Designing an antibody Fv against primosomal replication protein N

This site on primosomal replication protein N, from Betaproteobacteria, poses a mixed chemical problem. A loop of proline, alanine and glycine offers little side chain to grip, while the surface around it combines a tyrosine and several valines with charges of both signs. A binder has to cover nonpolar surface without stranding polar groups away from water. Every structure and every effect on binding described here comes from computation, not from experiment.

Target sequence: MQNRLVLTVTVDREDALRYTPAGLPVVEMWLKHQSRQSAGGFERDVACDIQAVWVGEEAKKHAGKLAGRVMNVTGFLSQRSLRNPRLVLNIEYVEFVKG

Starting Fv: VH: QVQLLQSGAELVRPGSSVKISCKASGYVLTSAEYHWVKQRPGQGLEWIGQIYDTNGKTHYNGNFRDKATLTADKSSSTAYMHLSSLTSEDSAVYFCARYDLEPVDEVYWGQGTLVTVSA VL: DIQMTQSPASLSVSVGETVTITCRASENIDKRLIWYQQKQGKSPQLLVYAASILYDGVPSRFSGSGSGTQYSLKINSLQSEDFGSYYCQHIYSRPHTFGAGTKLEIK

This is the structural model for those sequences.
Amino acid sequence: MQNRLVLTVTVDREDALRYTPAGLPVVEMWLKHQSRQSAGGFERDVACDIQAVWVGEEAKKHAGKLAGRVMNVTGFLSQRSLRNPRLVLNIEYVEFVKG
Amino acid sequence: QVQLLQSGAELVRPGSSVKISCKASGYVLTSAEYHWVKQRPGQGLEWIGQIYDTNGKTHYNGNFRDKATLTADKSSSTAYMHLSSLTSEDSAVYFCARYDLEPVDEVYWGQGTLVTVSA
Amino acid sequence: DIQMTQSPASLSVSVGETVTITCRASENIDKRLIWYQQKQGKSPQLLVYAASILYDGVPSRFSGSGSGTQYSLKINSLQSEDFGSYYCQHIYSRPHTFGAGTKLEIK
């Protein structure tokens, strides 16, 4: 089953580094996307905001240093929790965009 | 909501063995750790060990290395603990707990399984 | 192994009081500490993880704090449903040892 999201984003807000009950490092973020897209023969400006979580040692290396950064993210979507249906991007891979 | 249901109480003789099950049901993610905890009557909690359901990797408290064996069956969402060579010191309630790895903040506890070792 | 020294062993208090329970680790555990509540005849329930993060659904009268080797759980304005036993556990290294527990009793 496919679940893959690829976006170029700017990190609007980064929460402080935290750890899970299992002891894994987590960085939570709010990401902004803006682009111009073509669909059905028409161009349109699109924008979205999405909450993201990045888990693991690679995320820990970048903790506190992400706000304002532009990056290409790859990951998958899920609900934030069983009780919270808000979509969250679960980041698997980050490529920072040079400037 | 995930629920953990453990197998029922066991009354067994010294020298025998028992296998306790811990079945996860509901909306179940397959990436999790299962932890096992012992509690003797009127006493505190003792960590036995953990198992990853994805690859079966285990870690044990040294006090339980020759006592407990942890396994997991991913297809049935069930973790197991086998206790061997039972003595009266093994009489306790045994709990399982499931720590979800993705999303990473959810923790669920089973109801406990009473094991009584009696001549 | 890292030892967890939990105090007090028991505490007799009235509804509405503020309670502090402490855990000391034998070495630095870098906030890898969990607090549990266990009511009579029930399984443990997670209250606080990472020393200070309140688990979802836990009332805000519970709070955790600490760093290094010293950690505390605080219960403001104790409610009748808060009586029971409380345990700390570190998860810094294996084995994941628990403190001996604190029994919180009604006065």

Numbering runs sequentially along each chain. Binder residues are marked VH or VL, and all others belong to the target. Each trial is compared with the parent sequence, the best design up to that point.

Trial 1 combines VL Tyr49Arg and VL Ile91Phe. The framework tyrosine rests against the target's Tyr19, Thr20 and Pro21, while the CDR-L3 isoleucine grazes Pro21, Ala22 and Gly23. Are these edits likely to hurt the interaction?

Result: Yes, predicted binding weakens, and both are dropped. The variant has no reliable modelled pose. Either the new charge or the bulkier ring could fit the loop poorly.

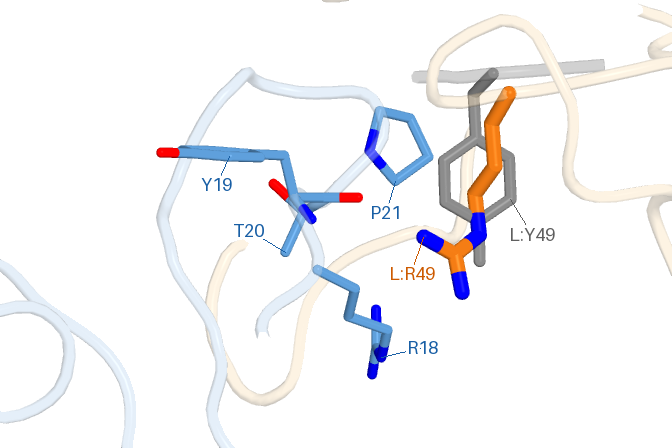
VL Tyr49Arg, overlaid on the parent's pose, with the old side chain gray, the new one orange and target Arg18 to Pro21 blue. Throughout, dashed lines are the polar contacts of just the one model drawn; the discussion ignores those that don't recur across predictions.

Trial 2 makes VL Tyr49Glu alone, replacing the same ring over Tyr19, Thr20 and Pro21. Is it true that this would leave binding unaffected?

Result: No, binding is predicted to drop, so the tyrosine stays. Again no dependable pose emerges. Glutamate probably cannot replace the ring's broad contact, and burying its charge would be costly.

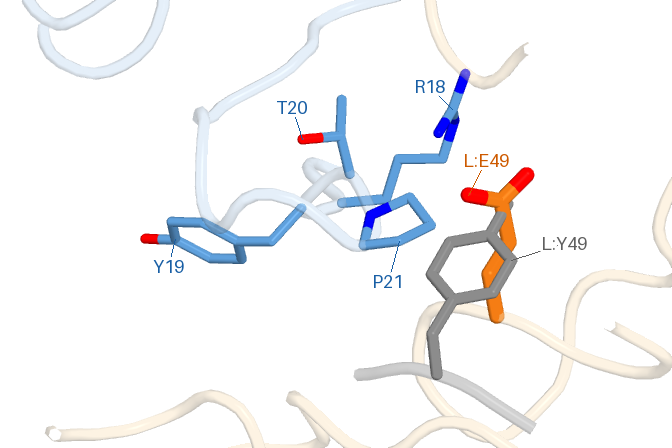
VL Tyr49Glu beside target Arg18, Tyr19, Thr20 and Pro21.

Trial 3 pairs VH Val104Asn in CDR-H3 with VL Ala50Ser in CDR-L2. The valine has no lasting target contact, and the alanine only brushes Tyr19. What is the expected binding outcome?

Result: Predicted binding improves greatly, and both edits enter the parent sequence. VH Asn104 lies against Ser81, while VL Ser50 meets Tyr19 and hydrogen-bonds to its backbone. VH Pro103 gains a backbone hydrogen bond to Arg18 and contact with Val26, and VH Asp105 reaches Thr20, although VL Arg32 loses its hydrogen bond to Tyr19. The small polar side chains may help seat the binder along this strand, but neither edit can be credited alone.

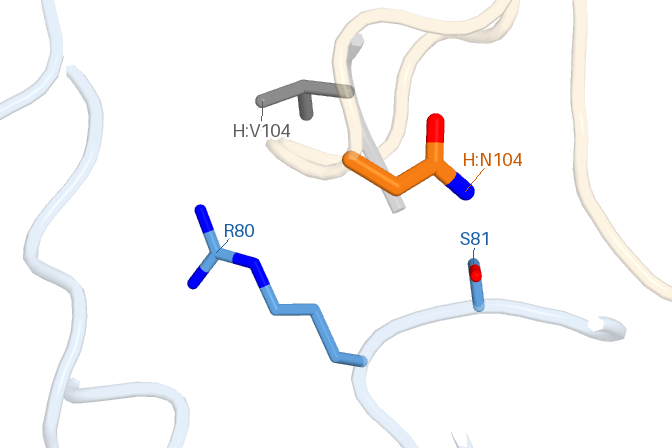
VH Val104Asn near target Arg80 and Ser81, with the old binder overlaid on the new pose.

Trial 4 makes VH Glu106Thr in CDR-H3, where the glutamate hydrogen-bonds to Ser81. Is this likely to hurt the interaction?

Result: No, predicted binding stays about the same, and the edit is not kept. Threonine makes no consistent contact. The lost bond may be worth little because water can replace it.

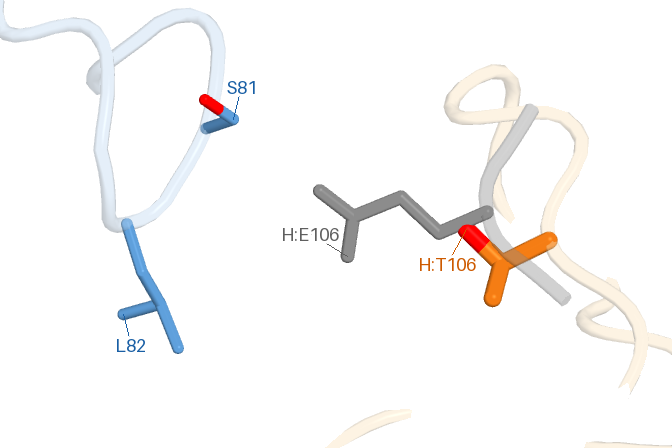
VH Glu106Thr near target Ser81 and Leu82.

Trial 5 combines VH Tyr99Ser, VL Asp30Phe and VL Asp56Gln. The CDR-H3 tyrosine covers Pro21 and Ala22, VL Asp30 in CDR-L1 hydrogen-bonds to Tyr19, and VL Asp56 in CDR-L2 forms a salt bridge with Arg83. Would binding be unaffected?

Result: No, modelled binding falls, and the parent sequence stands. Serine reaches only Ala22, phenylalanine scarcely meets Tyr19, and glutamine has no steady partner. VL Ile34 also loses contact with Pro21, though VL Arg32 regains its bond to Tyr19. Reduced loop coverage and the lost polar contacts could each contribute.

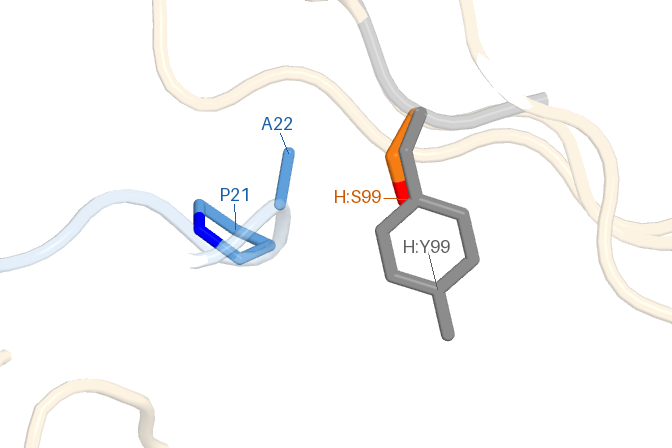
VH Tyr99Ser beside target Pro21 and Ala22.

Trial 6 makes VL Ile91Val, shortening a CDR-L3 side chain that skims Thr20 through Gly23. What outcome is expected?

Result: Predicted binding improves, and the edit is carried forward. Valine settles against Ala22 and Gly23, and VL Arg32 gains a hydrogen bond to the Gly23 backbone. Removing one carbon plausibly lets the target loop come closer.

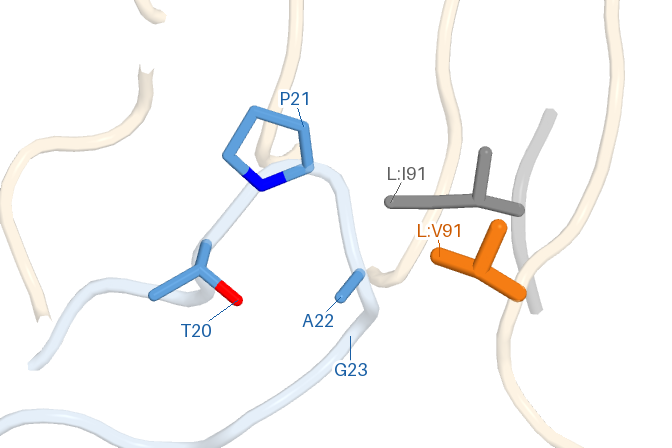
VL Ile91Val beside target Thr20, Pro21, Ala22 and Gly23.

Trial 7 pairs VL Arg32His with VL Tyr49Phe. The CDR-L1 arginine lies on Tyr19, bonds to the Gly23 backbone and forms a salt bridge with Glu57, despite the like charge of nearby Lys60. The tyrosine covers Thr20 and Pro21. Is the interaction likely to suffer?

Result: Yes, it is predicted to weaken, and neither edit is kept. Histidine touches Tyr19 and Gly23 without the hydrogen bond or salt bridge, and VL Val91 loses its hold on Ala22 and Gly23. Phenylalanine preserves the tyrosine's contacts, which points toward the arginine's loss without proving it responsible.

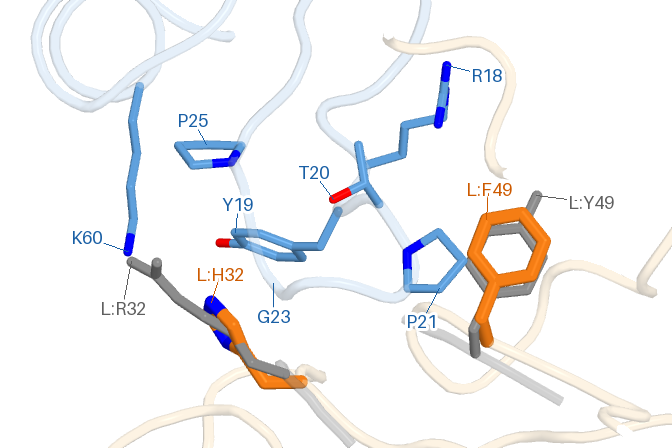
VL Arg32His and VL Tyr49Phe with target Tyr19, Thr20, Pro21, Gly23 and Lys60.

Trial 8 combines VL Arg32Asn, VL Tyr49Phe and VL Ser50Tyr. The arginine engages Tyr19, Gly23 and Glu57, the tyrosine covers Thr20 and Pro21, and the serine bonds to the Tyr19 backbone. Is it true that binding would be unaffected?

Result: No, predicted binding drops sharply, and all three are discarded. No trustworthy pose is available to show why. A large ring may not fit where serine sits, and asparagine lacks arginine's reach and charge.

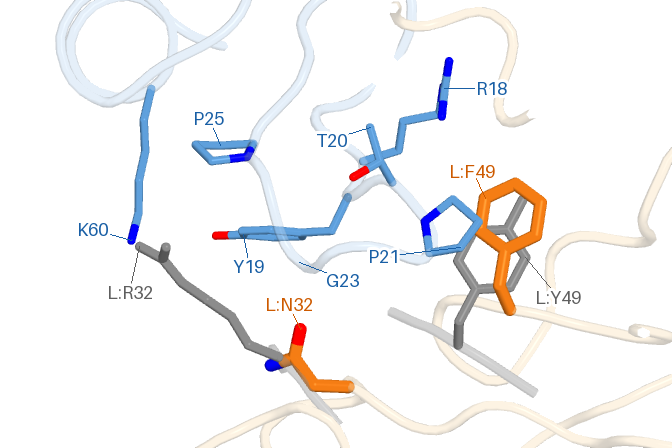
VL Tyr49Phe and VL Arg32Asn with target Tyr19, Thr20, Pro21, Gly23 and Lys60.

Trial 9 makes VH Pro103Phe. This CDR-H3 proline sits on Val26, Val53 and Val55, and its backbone hydrogen-bonds to Arg18. What is the expected effect?

Result: Predicted binding is essentially unchanged, so proline stays. Phenylalanine keeps the backbone bond, Val26 and Val53, and trades Val55 for Arg80 and Val88, while VH Leu29 gains contact with Leu82. The patch seems to accept either nonpolar ring without rewarding size.

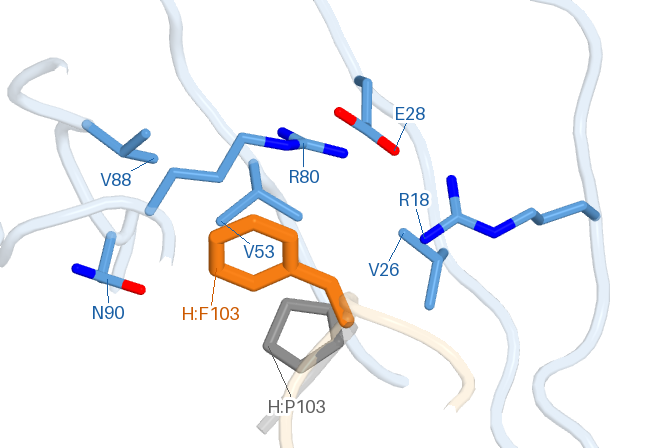
VH Pro103Phe among target Arg18, Val26, Val53, Arg80 and Val88.

Trial 10 makes VH Val28Thr in CDR-H1, where valine has no regular contact with the target. Is this likely to hurt?

Result: No, the computed interaction stays about the same, and the parent sequence is retained. Threonine just brushes Leu82, probably too lightly to matter.

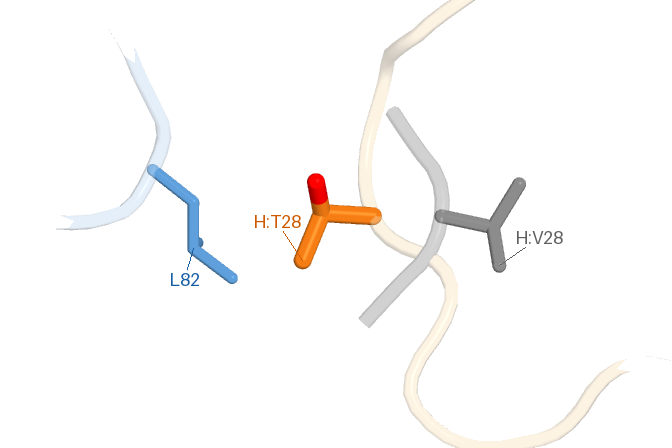
VH Val28Thr near target Leu82.

Trial 11 combines VH Tyr99Leu, VH Asp105Asn and VL Arg32Glu. The tyrosine covers Pro21 and Ala22, the CDR-H3 aspartate touches Pro21 and forms a salt bridge with Arg18, and the arginine engages Tyr19, Gly23 and Glu57. Would these edits leave binding as it is?

Result: No, predicted binding falls steeply, and none is kept. The pose is too uncertain to assign contacts. The edits remove the charges behind both salt bridges and may place an acid near Glu57, a plausible cause that cannot be separated from the leucine's effect.

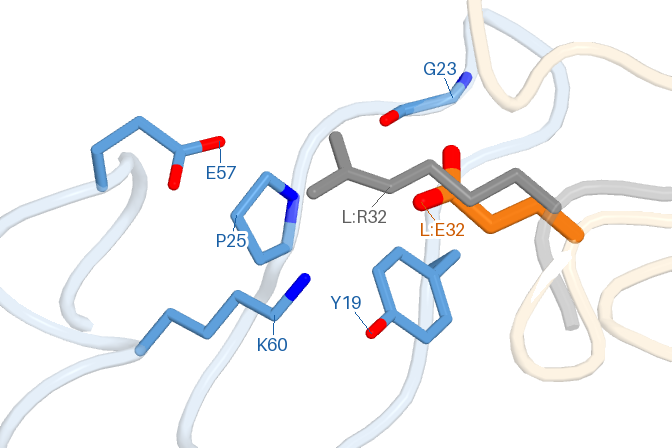
VL Arg32Glu with target Tyr19, Gly23, Pro25, Glu57 and Lys60.

Trial 12 combines VH Val28Thr, VH Glu102Asp and VL Lys31Asp. The valine has no steady partner, the CDR-H3 glutamate grazes Asn90, and the CDR-L1 lysine grazes Tyr19. What is the expected binding outcome?

Result: Modelled binding improves, and all three join the parent sequence. VL Asp31 rests against Tyr19, VH Thr28 brushes Leu82, and VH Asp102 makes no lasting contact. Since VH Val28Thr is neutral alone, the other edits are likelier contributors. Closer contact with Tyr19 may help, but the contacts explain the gain only partly.

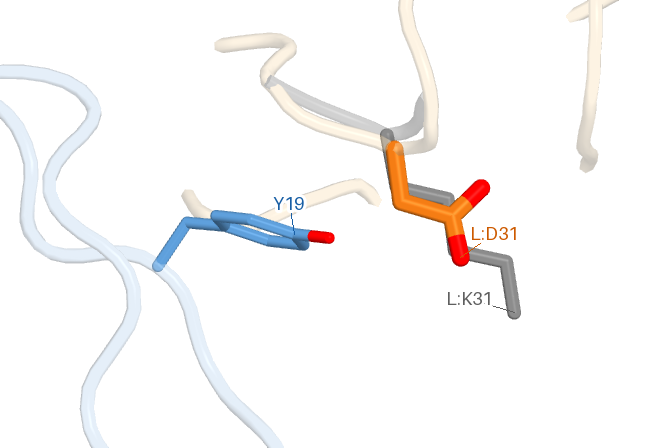
VL Lys31Asp beside target Tyr19.

Trial 13 makes VH Tyr99Met, replacing the ring over Pro21 and Ala22. Is this likely to weaken the interaction?

Result: No, predicted binding holds about level, and tyrosine is retained. Methionine covers the same residues, although VL Tyr49 loses contact with Thr20. Nonpolar reach apparently matters more here than an aromatic ring.

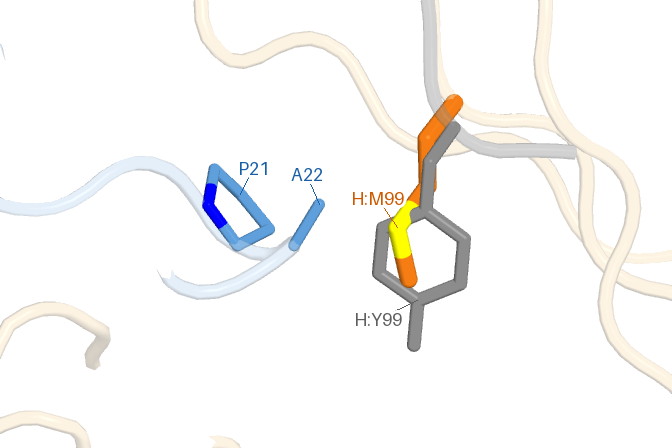
VH Tyr99Met beside target Pro21 and Ala22.

Trial 14 pairs VH Pro103Phe with VH Val107Ala in CDR-H3. The proline meets Arg18 and the target's valine patch, while VH Val107 leans on Pro21. Is it true that binding would be unaffected?

Result: Yes, it is predicted to be essentially unaffected, and neither edit is adopted. Phenylalanine again exchanges Val55 for Arg80 and Val88. Alanine still reaches Pro21, which may be why the smaller side chain is tolerated.

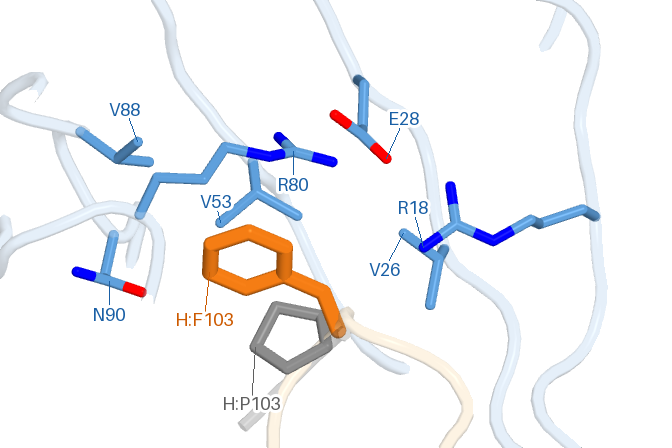
VH Pro103Phe with target Arg18, Val26, Val53, Arg80 and Val88.

Trial 15 pairs VH Glu33Gln with VH Pro103Phe. The CDR-H1 glutamate only skims Ala22, while the proline bonds to Arg18 and covers the valine patch. What outcome is expected?

Result: Computed binding hardly changes, and the parent sequence stands. Glutamine skims Ala22 too. Phenylalanine keeps the backbone bond and meets Val53, Arg80 and Val88 but not Val26 or Val55, and VL Tyr49 loses Thr20. The glutamate's charge seems to matter little.

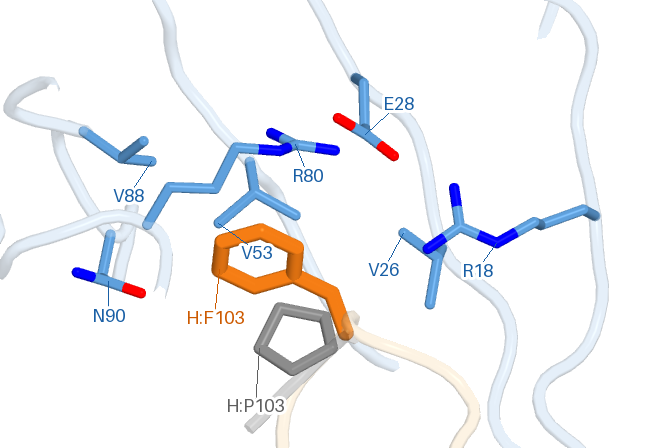
VH Pro103Phe near target Arg18, Val26, Val53, Arg80 and Val88.

Trial 16 pairs VH Asp105Asn with VH Val107Ala. Both original residues touch Pro21, and the aspartate forms a salt bridge with Arg18. Are these edits likely to hurt?

Result: Yes, predicted binding weakens, and both are dropped. Asparagine touches Thr20 and Pro21 but offers Arg18 only a hydrogen bond, and alanine now has no steady contact. Because VH Val107Ala is tolerated in trial 14, the lost charge is the likelier cause, though the edits may act together.

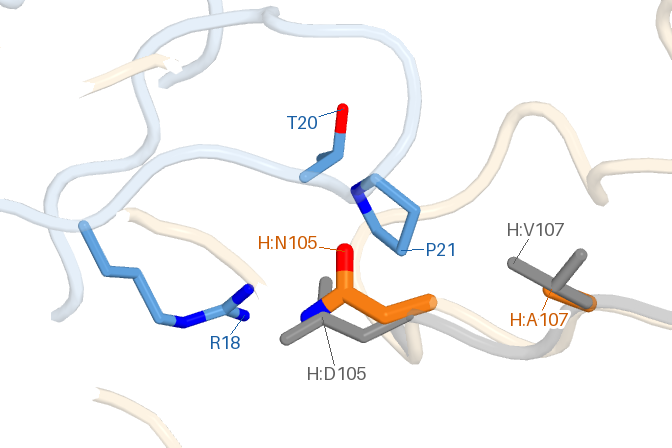
VH Asp105Asn and VH Val107Ala beside target Arg18, Thr20 and Pro21.

The best design overall comes from trial 12 and is predicted to bind far better than the start, with a confidently modelled interface. It carries VH Val28Thr, VH Glu102Asp, VH Val104Asn, VL Lys31Asp, VL Ala50Ser and VL Ile91Val.

Final Fv: VH: QVQLLQSGAELVRPGSSVKISCKASGYTLTSAEYHWVKQRPGQGLEWIGQIYDTNGKTHYNGNFRDKATLTADKSSSTAYMHLSSLTSEDSAVYFCARYDLDPNDEVYWGQGTLVTVSA VL: DIQMTQSPASLSVSVGETVTITCRASENIDDRLIWYQQKQGKSPQLLVYSASILYDGVPSRFSGSGSGTQYSLKINSLQSEDFGSYYCQHVYSRPHTFGAGTKLEIK

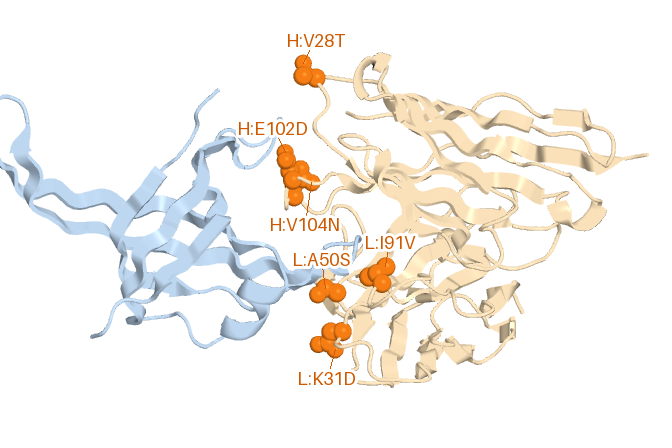
The final complex, with the target pale blue, the binder pale orange and side chains that differ from the start as orange spheres.

The predictions favor a binder that closely surrounds the target's Pro21 to Gly23 loop with nonpolar surface. That means tyrosine at VL 49, tyrosine or methionine at VH 99 and a compact valine at VL 91, supported by VL Ile34, VL Leu46 and VH Val107. Along the adjoining strand, they favor a small hydrogen-bonding residue at VL 50 for the Tyr19 backbone, and a nonpolar ring at VH 103 that covers the valine patch while its backbone bonds to Arg18.

Around this core, the favored design matches charges: VH Asp105 with Arg18, VL Arg32 with Glu57 and VL Asp30 with Lys60. The predictions argue against burying a charge at VL 49. Less certainly, since these edits come only in combinations, they also discourage bulk at VL 50 or VL 91, a very short side chain at VH 99, and removing or reversing the charge at VH 105 or VL 32.